# Helix Changes at the DMP19 Family Protein Interface

Target, a DMP19 family protein from Crocinitomicaceae: MKQHLTNLTADNKDNIYGQIMDELWDKCNDGFALQELNEFEKPLIISQIIEDSINGGGINTYFFNNADKYTTAGLDAFQKLGMTEVYEIFKQAVDAFPAAEIPQDLEACRQIMESLPEENPADETWTTLTDAFYNLDPNYFMDKKLEYMLKHVDSH

Starting binder, an 89-residue minibinder: MKRLIRYKAKNNILLLKKIYKGGSEEDEKSYEELKDILEKVEEALDKDKEKYKELAIELANFASKIKKPKLEWAIEFLVDVLIEDIENS

A model of the two together, with the target as the first chain:
Amino acid sequence: MKQHLTNLTADNKDNIYGQIMDELWDKCNDGFALQELNEFEKPLIISQIIEDSINGGGINTYFFNNADKYTTAGLDAFQKLGMTEVYEIFKQAVDAFPAAEIPQDLEACRQIMESLPEENPADETWTTLTDAFYNLDPNYFMDKKLEYMLKHVDSH
Amino acid sequence: MKRLIRYKAKNNILLLKKIYKGGSEEDEKSYEELKDILEKVEEALDKDKEKYKELAIELANFASKIKKPKLEWAIEFLVDVLIEDIENS
Repeated sequence: MKQHLTNLTADNKDNIYGQIMDELWDKCNDGFALQELNEFEKPLIISQIIEDSINGGGINTYFFNNADKYTTAGLDAFQKLGMTEVYEIFKQAVDAFPAAEIPQDLEACRQIMESLPEENPADETWTTLTDAFYNLDPNYFMDKKLEYMLKHVDSH
Repeated sequence: MKRLIRYKAKNNILLLKKIYKGGSEEDEKSYEELKDILEKVEEALDKDKEKYKELAIELANFASKIKKPKLEWAIEFLVDVLIEDIENS
């Protein structure tokens, strides 16, 4: 990580970011071994897991596949990364979940979601918030993560 | 998985509408063409799966003409979702 950041310029930031993230993905076995990441590194991957899920099918898909696992950790990650706009979108999405608490079991989460009509207020809210998420600057996530990394590499 | 496929289709249509926003006047005309195709897809979702193959061909033809690799890739993803929905009906 630090070695890559010493070469960072405006012209190479996509490549430097990609190299760092590829190394983190390798370190955590493509997400199957998140415990291999330290507390500085975890937010970088947890936020990417959520971003990838939303890009693949919206906030709706995130909850259908991941509500039990990354929701609390994701809010913490977005806050640590200084992603205020994404934190507010995701917090509203979490608050719209159609139960008092999000179960710690994926099948329980899916049963709650599937018990509702296919057109329901939670899915409509999640689609609206997905629209807001897709309106973010294309470089939002990369720029916020690089800023976070630079801040922490100097502190160590 | 029927609900998950529906989430993917609806939200990928939303994403495609945003990716192609803006640019030159020529891009605006191409955007309106894509928007019209996507509206047909939205109207067919869960109502008329027999149209999915025809719409997938329309999407693929548009993608081949536009010569924008990121847009072409995103359109091909939607085509795959429509085909998956046919196979799981």

All structures and binding outcomes here are computed, not measured, and should be read as predictions rather than experimental findings.

## Step 1: L14N/F77L

This step changed L14 in helix 1 and F77 in helix 4 of the starting binder. The predicted effect was strongly negative, and the starting design remained the incumbent. L14 had packed against target residues T130, D131 and Y134, while F77 made only marginal contact with G56. The variant could not be placed reliably, so its new contacts are unknown. Swapping a greasy side chain for polar N beside Y134 may have cost packing, though F77L could also have contributed.

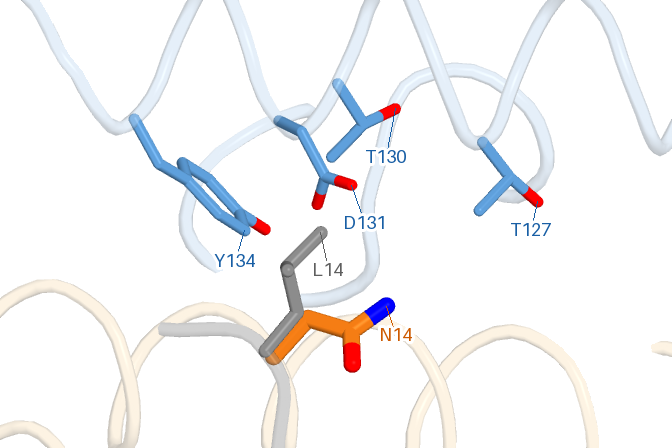
Close-up of binder change L14N, with the old side chain in gray, the new one in orange and target residues T127, T130, D131 and Y134 in blue. Here and below, any dashes link polar atoms that lie close in one sampled model; a bond that most other predictions lack is treated as absent in the text.

## Step 2: L4Y/L14I/K18H

Three helix 1 positions changed together on the starting design. Predicted affinity rose, and the triple variant became the incumbent. L4 had packed on target T61 and F64; Y4 packed on N60, F64, M113 and D123 and hydrogen-bonded to D123. I14 kept its packing on D131 and Y134 but lost T130. K18 had formed a salt bridge with D131, whereas H18 hydrogen-bonded to that residue's side chain and backbone and still packed on Y134 and N135. Nearby, binder Y7 lost its D123 hydrogen bond. Y4's mix of aromatic surface and polar hydroxyl probably suited its mixed surroundings, but the three effects cannot be separated.

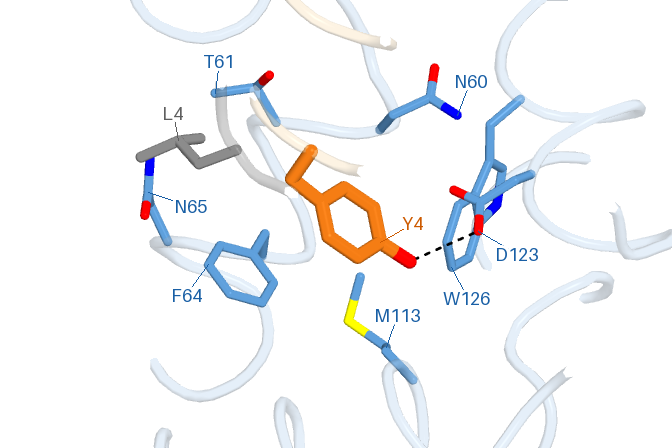
Close-up of binder change L4Y near target residues N60, T61, F64, N65, M113, D123 and W126.

## Step 3: Y7W/H18N

Both changes fell in helix 1 of the incumbent. The modelled interaction became much weaker, and the pair was dropped. Y7 had packed on target N60 and D123 and hydrogen-bonded to the backbone of E118. H18 had bonded to D131 and packed on Y134 and N135. Neither replacement had a dependable modelled position. W is bulkier than Y and may have fitted poorly at position 7, but the loss of H18 could matter as much.

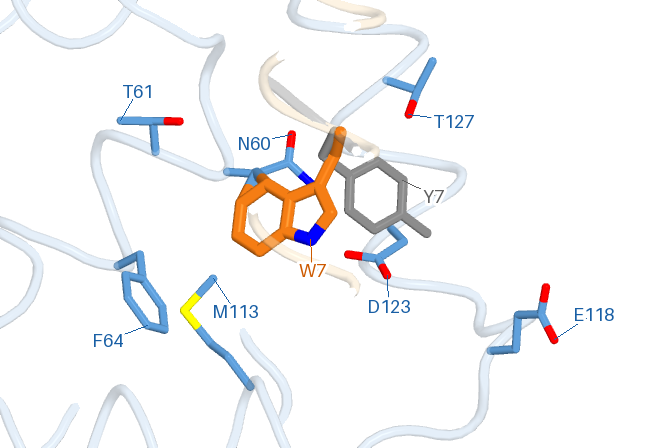
Close-up of binder change Y7W near target residues N60, T61, F64, M113, E118, D123 and T127.

## Step 4: R3Q/K10E/H18Q

This step altered three more helix 1 residues of the incumbent. It scored far below the incumbent in the model and was not carried forward. R3 had hydrogen-bonded to the target backbone at M113, E114, L116 and P117 and packed on E118. K10 had no steady target contact, and H18 held its D131, Y134 and N135 contacts. The model gave no trustworthy arrangement for the variant. Replacing R3 with neutral Q removed a positive charge from an acidic neighborhood, a plausible part of the loss.

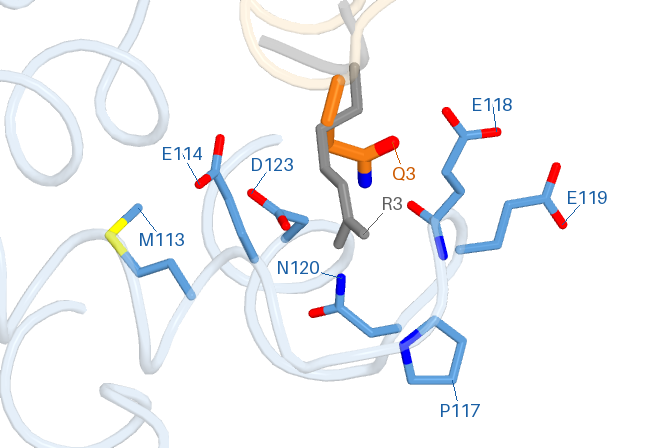
Close-up of binder change R3Q, laid onto the earlier design's pose, near target residues M113, E114, P117, E118, E119, N120 and D123.

## Step 5: R3K/V81T

Here R3 changed to another basic residue, and V81 in helix 4 became T. Predicted affinity increased, making this pair part of the new incumbent. K3 kept a hydrogen bond to the backbone of target M113, packed on L116, P117 and E118, and formed a salt bridge with D123. Position 81 had no steady target contact before or after. Elsewhere, N12 gained a hydrogen bond to the G56 backbone, while Y4 lost its D123 hydrogen bond and its packing on N60 and M113. The retained positive charge at position 3 probably suited the acidic surroundings; the contacts show no role for V81T.

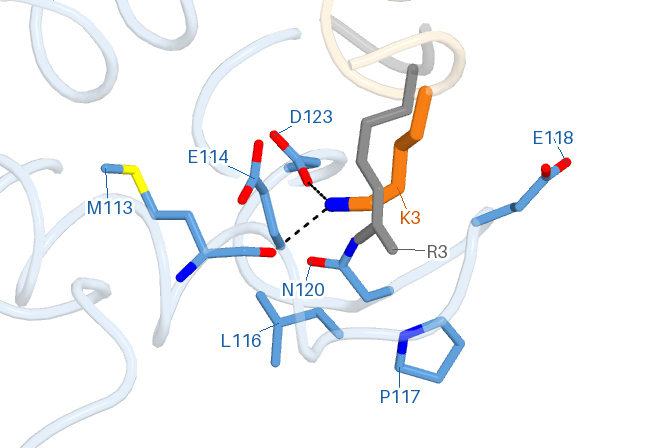
Close-up of binder change R3K near target residues M113, E114, L116, P117, E118, N120 and D123.

## Step 6: R6K/L15F

Two helix 1 side chains were replaced in the incumbent. Predicted affinity fell sharply, so both changes were discarded. R6 had made a salt bridge with target E118, and L15 had packed on Y134. No settled pose emerged for the variant. K keeps the positive charge of R, so charge loss is not an obvious cause; F is bulkier than L and may have fitted poorly, but the contacts do not settle it.

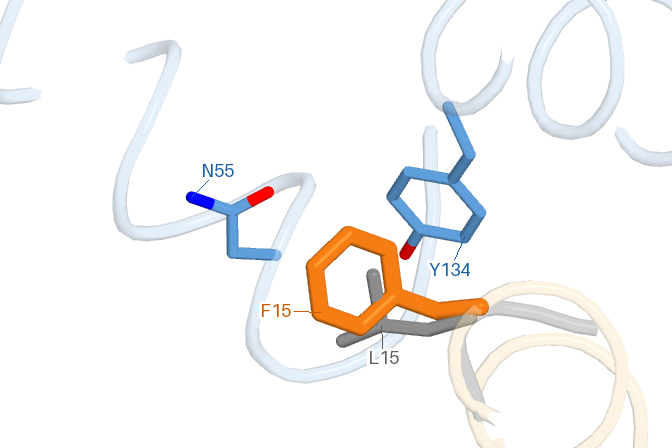
Close-up of binder change L15F, laid onto the earlier design's pose, near target residues N55 and Y134.

## Step 7: K3L/L15M

Positions 3 and 15 of the incumbent changed to uncharged residues. The predicted effect was negative by a wide margin, and the incumbent stood. L3 still packed on target L116 and E118, but the salt bridge with D123, the hydrogen bond to the M113 backbone and the packing on P117 were gone. M15 kept Y134 and added N55, and R6 gained packing on E118. These additions did not compensate; losing the charge at position 3 is a likely contributor.

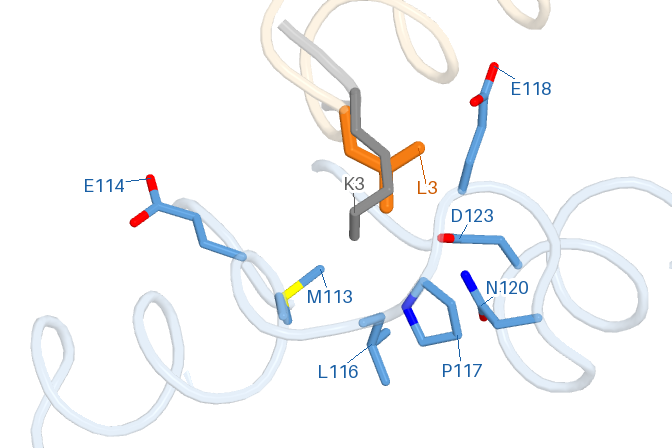
Close-up of binder change K3L near target residues M113, E114, L116, P117, E118, N120 and D123.

## Step 8: Y4R/Y7D/K21Y

Two helix 1 residues and loop residue K21 changed together. The modelled interaction weakened greatly, and none of the changes was kept. R4 retained packing on target F64 but lost T61. D7 lost Y7's packing on N60 and its hydrogen bond to the E118 backbone, and placed a negative charge near acidic D123. Position 21 lacked steady target contact in both versions. K3 also lost contacts at M113 and P117. Replacing an aromatic ring with a charged chain beside F64 may have hurt, but Y4R and Y7D cannot be judged separately.

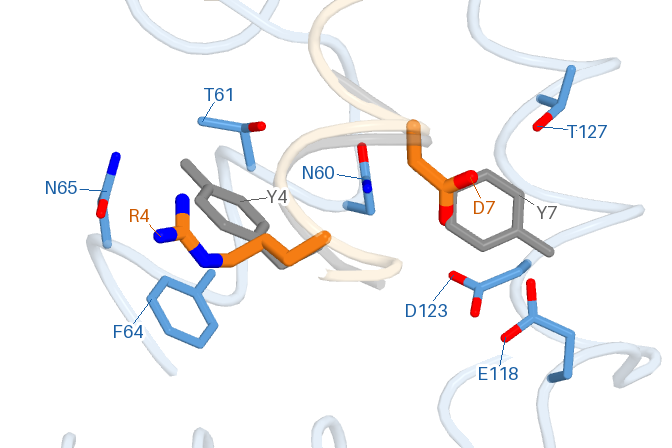
Close-up of binder changes Y4R and Y7D near target residues N60, T61, F64, N65, E118, D123 and T127.

## Step 9: I14Y/L15F

This step placed aromatic residues at two adjacent helix 1 positions. It scored far below the incumbent in the model and went no further. I14 had packed on target D131 and Y134, and L15 on Y134. The replacements lacked a reliable placement. Their combined extra bulk may have been hard to accommodate.

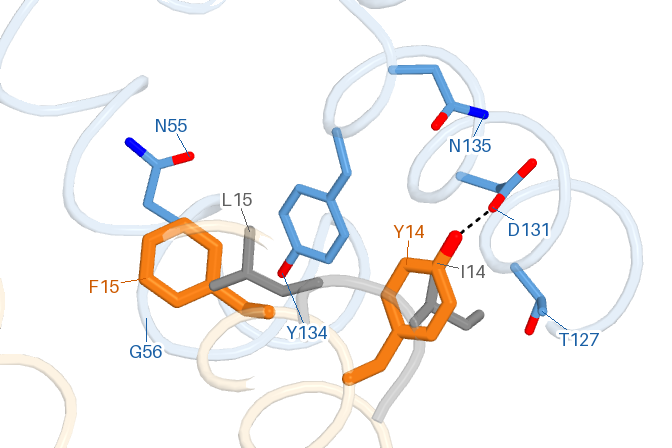
Close-up of binder changes I14Y and L15F near target residues N55, G56, T127, D131, Y134 and N135.

## Step 10: N12L/L15E/H18E

Three helix 1 changes were made to the incumbent, two of them introducing acids. Predicted affinity decreased steeply, and the incumbent was unchanged. N12 had hydrogen-bonded to the target backbone at G56, L15 had packed on Y134, and H18 had bonded to D131 while packing on Y134 and N135. The model did not settle on a pose. E18 would bring negative charge toward D131, so repulsion is one plausible reason.

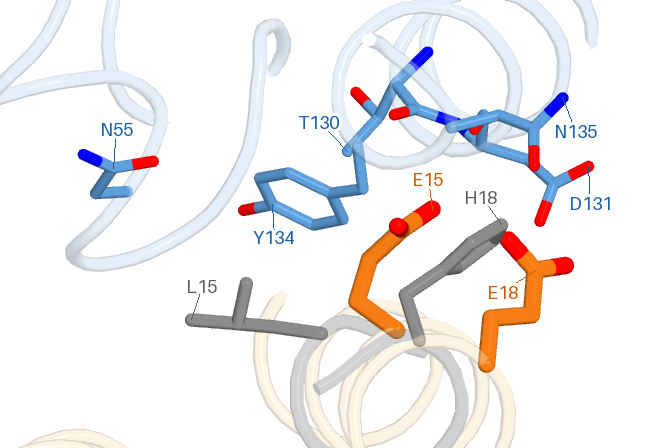
Close-up of binder changes L15E and H18E, laid onto the earlier design's pose, near target residues N55, T130, D131, Y134 and N135.

## Step 11: N11H/N12E

Neighboring asparagines in helix 1 were replaced. The predicted effect was strongly negative, and both residues were retained in the incumbent. N11 had hydrogen-bonded to target N60 and the G57 backbone while packing on G57, G58 and T130; N12 had bonded to the G56 backbone. No new contacts could be assigned with confidence. The larger H may have fitted less well where N11 sat, although N12E is not excluded as the cause.

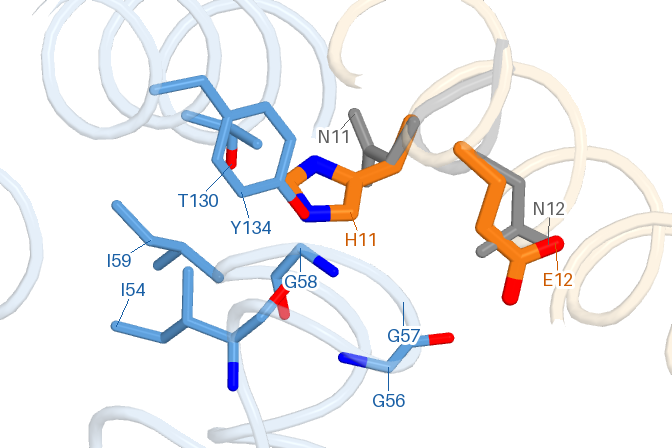
Close-up of binder changes N11H and N12E, laid onto the earlier design's pose, near target residues I54, G56, G57, G58, I59, T130 and Y134.

## Step 12: Y7D/N12T

Y7D returned, this time with N12T and with Y4 intact. Predicted affinity rose, and the pair entered the incumbent. D7 hydrogen-bonded to target N60 and packed on it, despite lying near like-charged D123, but lost the E118 backbone bond. T12 gave up N12's bond to the G56 backbone and had no steady contact. The backbones of binder K2, K3 and Y4 gained hydrogen bonds to E114, while K3 lost contacts at M113, P117 and E118. The new bonds may have outweighed the losses, but the contacts do not fully explain the gain.

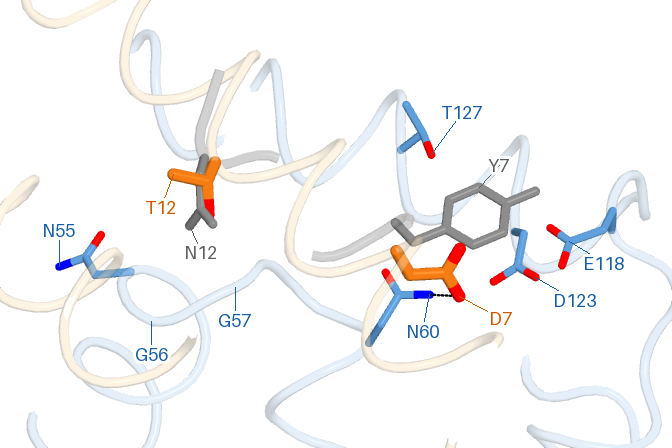
Close-up of binder changes Y7D and N12T near target residues N55, G56, G57, N60, E118, D123 and T127.

## Step 13: M1L/R6F/K8R

These changes affected the binder's first loop residue and two helix 1 positions. The modelled interaction became far weaker, and the incumbent held. M1 had packed on target F64, with its backbone bonded to E114. R6 had packed on and salt-bridged E118, and K8 had hydrogen-bonded to T61 and the G56 backbone. The variant's position was too uncertain to compare contacts. F6 cannot replace R6's charge beside E118, a likely but unisolated cost.

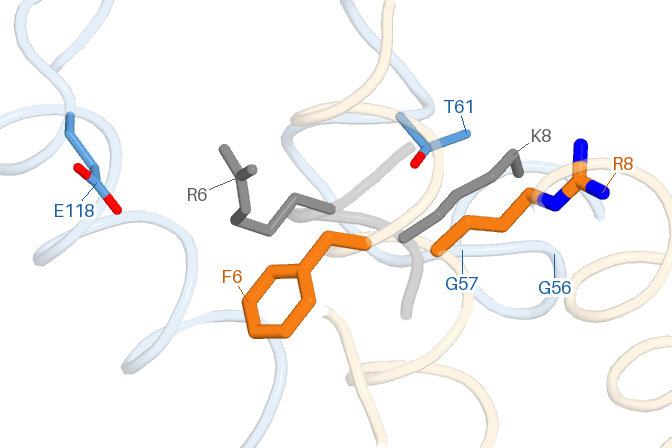
Close-up of binder changes R6F and K8R near target residues G56, G57, T61 and E118.

## Step 14: K3E/R6T/I14L

Two basic residues were replaced, and position 14 returned to its starting L. Predicted affinity fell by a large margin, leaving the incumbent in place. K3 had packed on target E114 and L116 and salt-bridged D123; R6 had paired with E118; I14 had packed on D131 and Y134. The resulting pose was unreliable. Reversing the charge at position 3 near target acids probably introduced repulsion, with the loss of R6 a further possible cost.

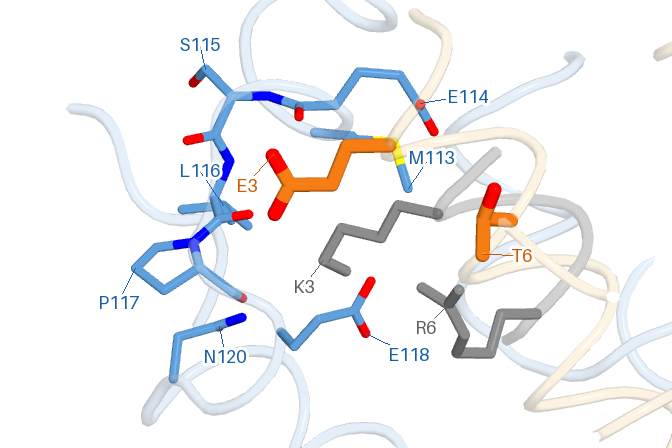
Close-up of binder changes K3E and R6T, laid onto the earlier design's pose, near target residues M113, E114, S115, L116, P117, E118 and N120.

## Step 15: R6Y/H18R/K70Q

Two helix 1 residues changed alongside K70 in helix 4. In the model, the variant scored far below the incumbent and was rejected. R6 had salt-bridged target E118, H18 had bonded to D131 and packed on Y134 and N135, and K70 had packed on N55. No dependable replacement contacts were available. Losing R6's positive charge may have contributed; R18 would still be compatible in charge with D131, so its effect remains unclear.

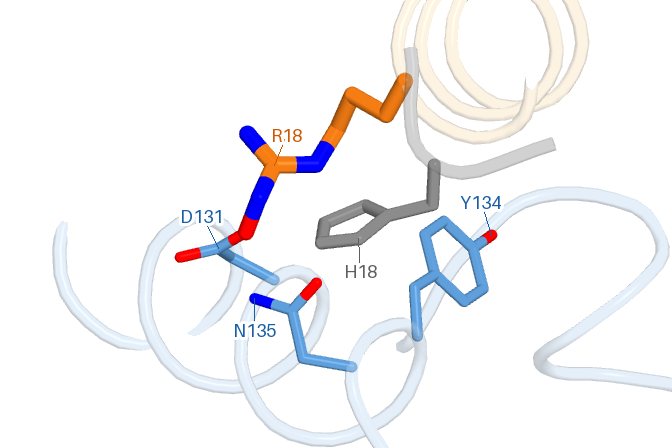
Close-up of binder change H18R near target residues D131, Y134 and N135.

## Step 16: W73F/L78N

Both changes lay in helix 4 of the incumbent. The predicted effect was strongly negative, and neither was adopted. W73 had hydrogen-bonded to the target backbone at D52 and packed on D52 and N55. F73 kept that packing and added G56, but lost the hydrogen bond, which its side chain cannot make. N78 only grazed G56, where L78 had no steady contact. D7 also lost packing on N60, and K8 its bond to the G56 backbone. The missing W73 bond is a plausible contributor.

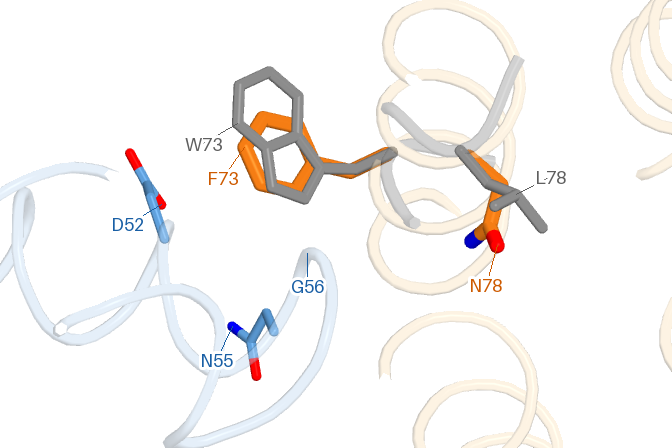
Close-up of binder changes W73F and L78N near target residues D52, N55 and G56.

## Final Design

The overall best was the incumbent from step 12, carrying R3K/L4Y/Y7D/N12T/L14I/K18H/V81T. It scored far above the starting design in the model, with a confidently predicted interface.

Final binder: MKKYIRDKAKNTIILLKHIYKGGSEEDEKSYEELKDILEKVEEALDKDKEKYKELAIELANFASKIKKPKLEWAIEFLVDTLIEDIENS

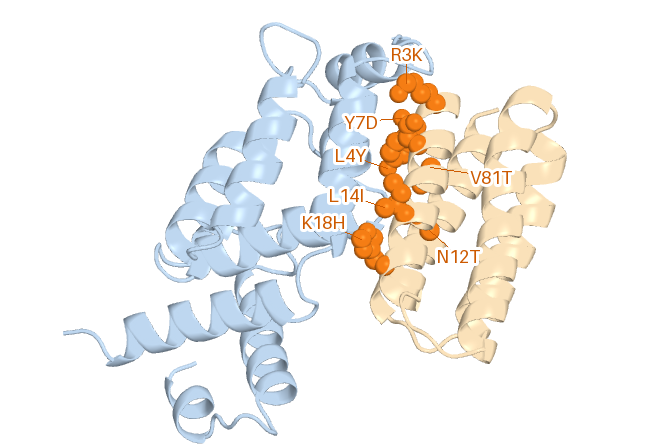
The whole final complex, with the target in pale blue, the binder in pale orange and side chains that differ from the start shown as orange spheres.

## What This Target Wants from a Binder

The predictions favor a helix 1 that matches several distinct surfaces, supported by helix 4. Near target E114, E118 and D123, positive side chains suit positions 3 and 6. K3 belonged to an improved design, while Q, L and E at position 3 all appeared in much weaker ones. R6 is best kept, although every replacement was tested alongside other changes.

Position 4 favors aromatic Y, which in the final model packs on T61 and F64 and hydrogen-bonds to N65. D7 can work through N60 despite nearby D123, but its result depended on the accompanying changes. N11 suits the G57, G58 and N60 region. T12 is acceptable in the final context, without steady contact of its own.

Toward Y134, the model favors compact aliphatic residues: I14 and L15. Polar N or bulky Y at 14, and F, M or E at 15, all came in weaker combinations. H18 serves D131, Y134 and N135; N, Q, E and R there also fared poorly, but never alone. In helix 4, W73 is worth preserving for its packing and its bond to the D52 backbone, while F77 packs on G56 and T61.

The main things to avoid are removing positive charge near the target's acids, adding negative charge beside D131, and crowding the Y134 contact. Because the changes were made in groups, these remain predicted preferences, not proven rules for individual residues.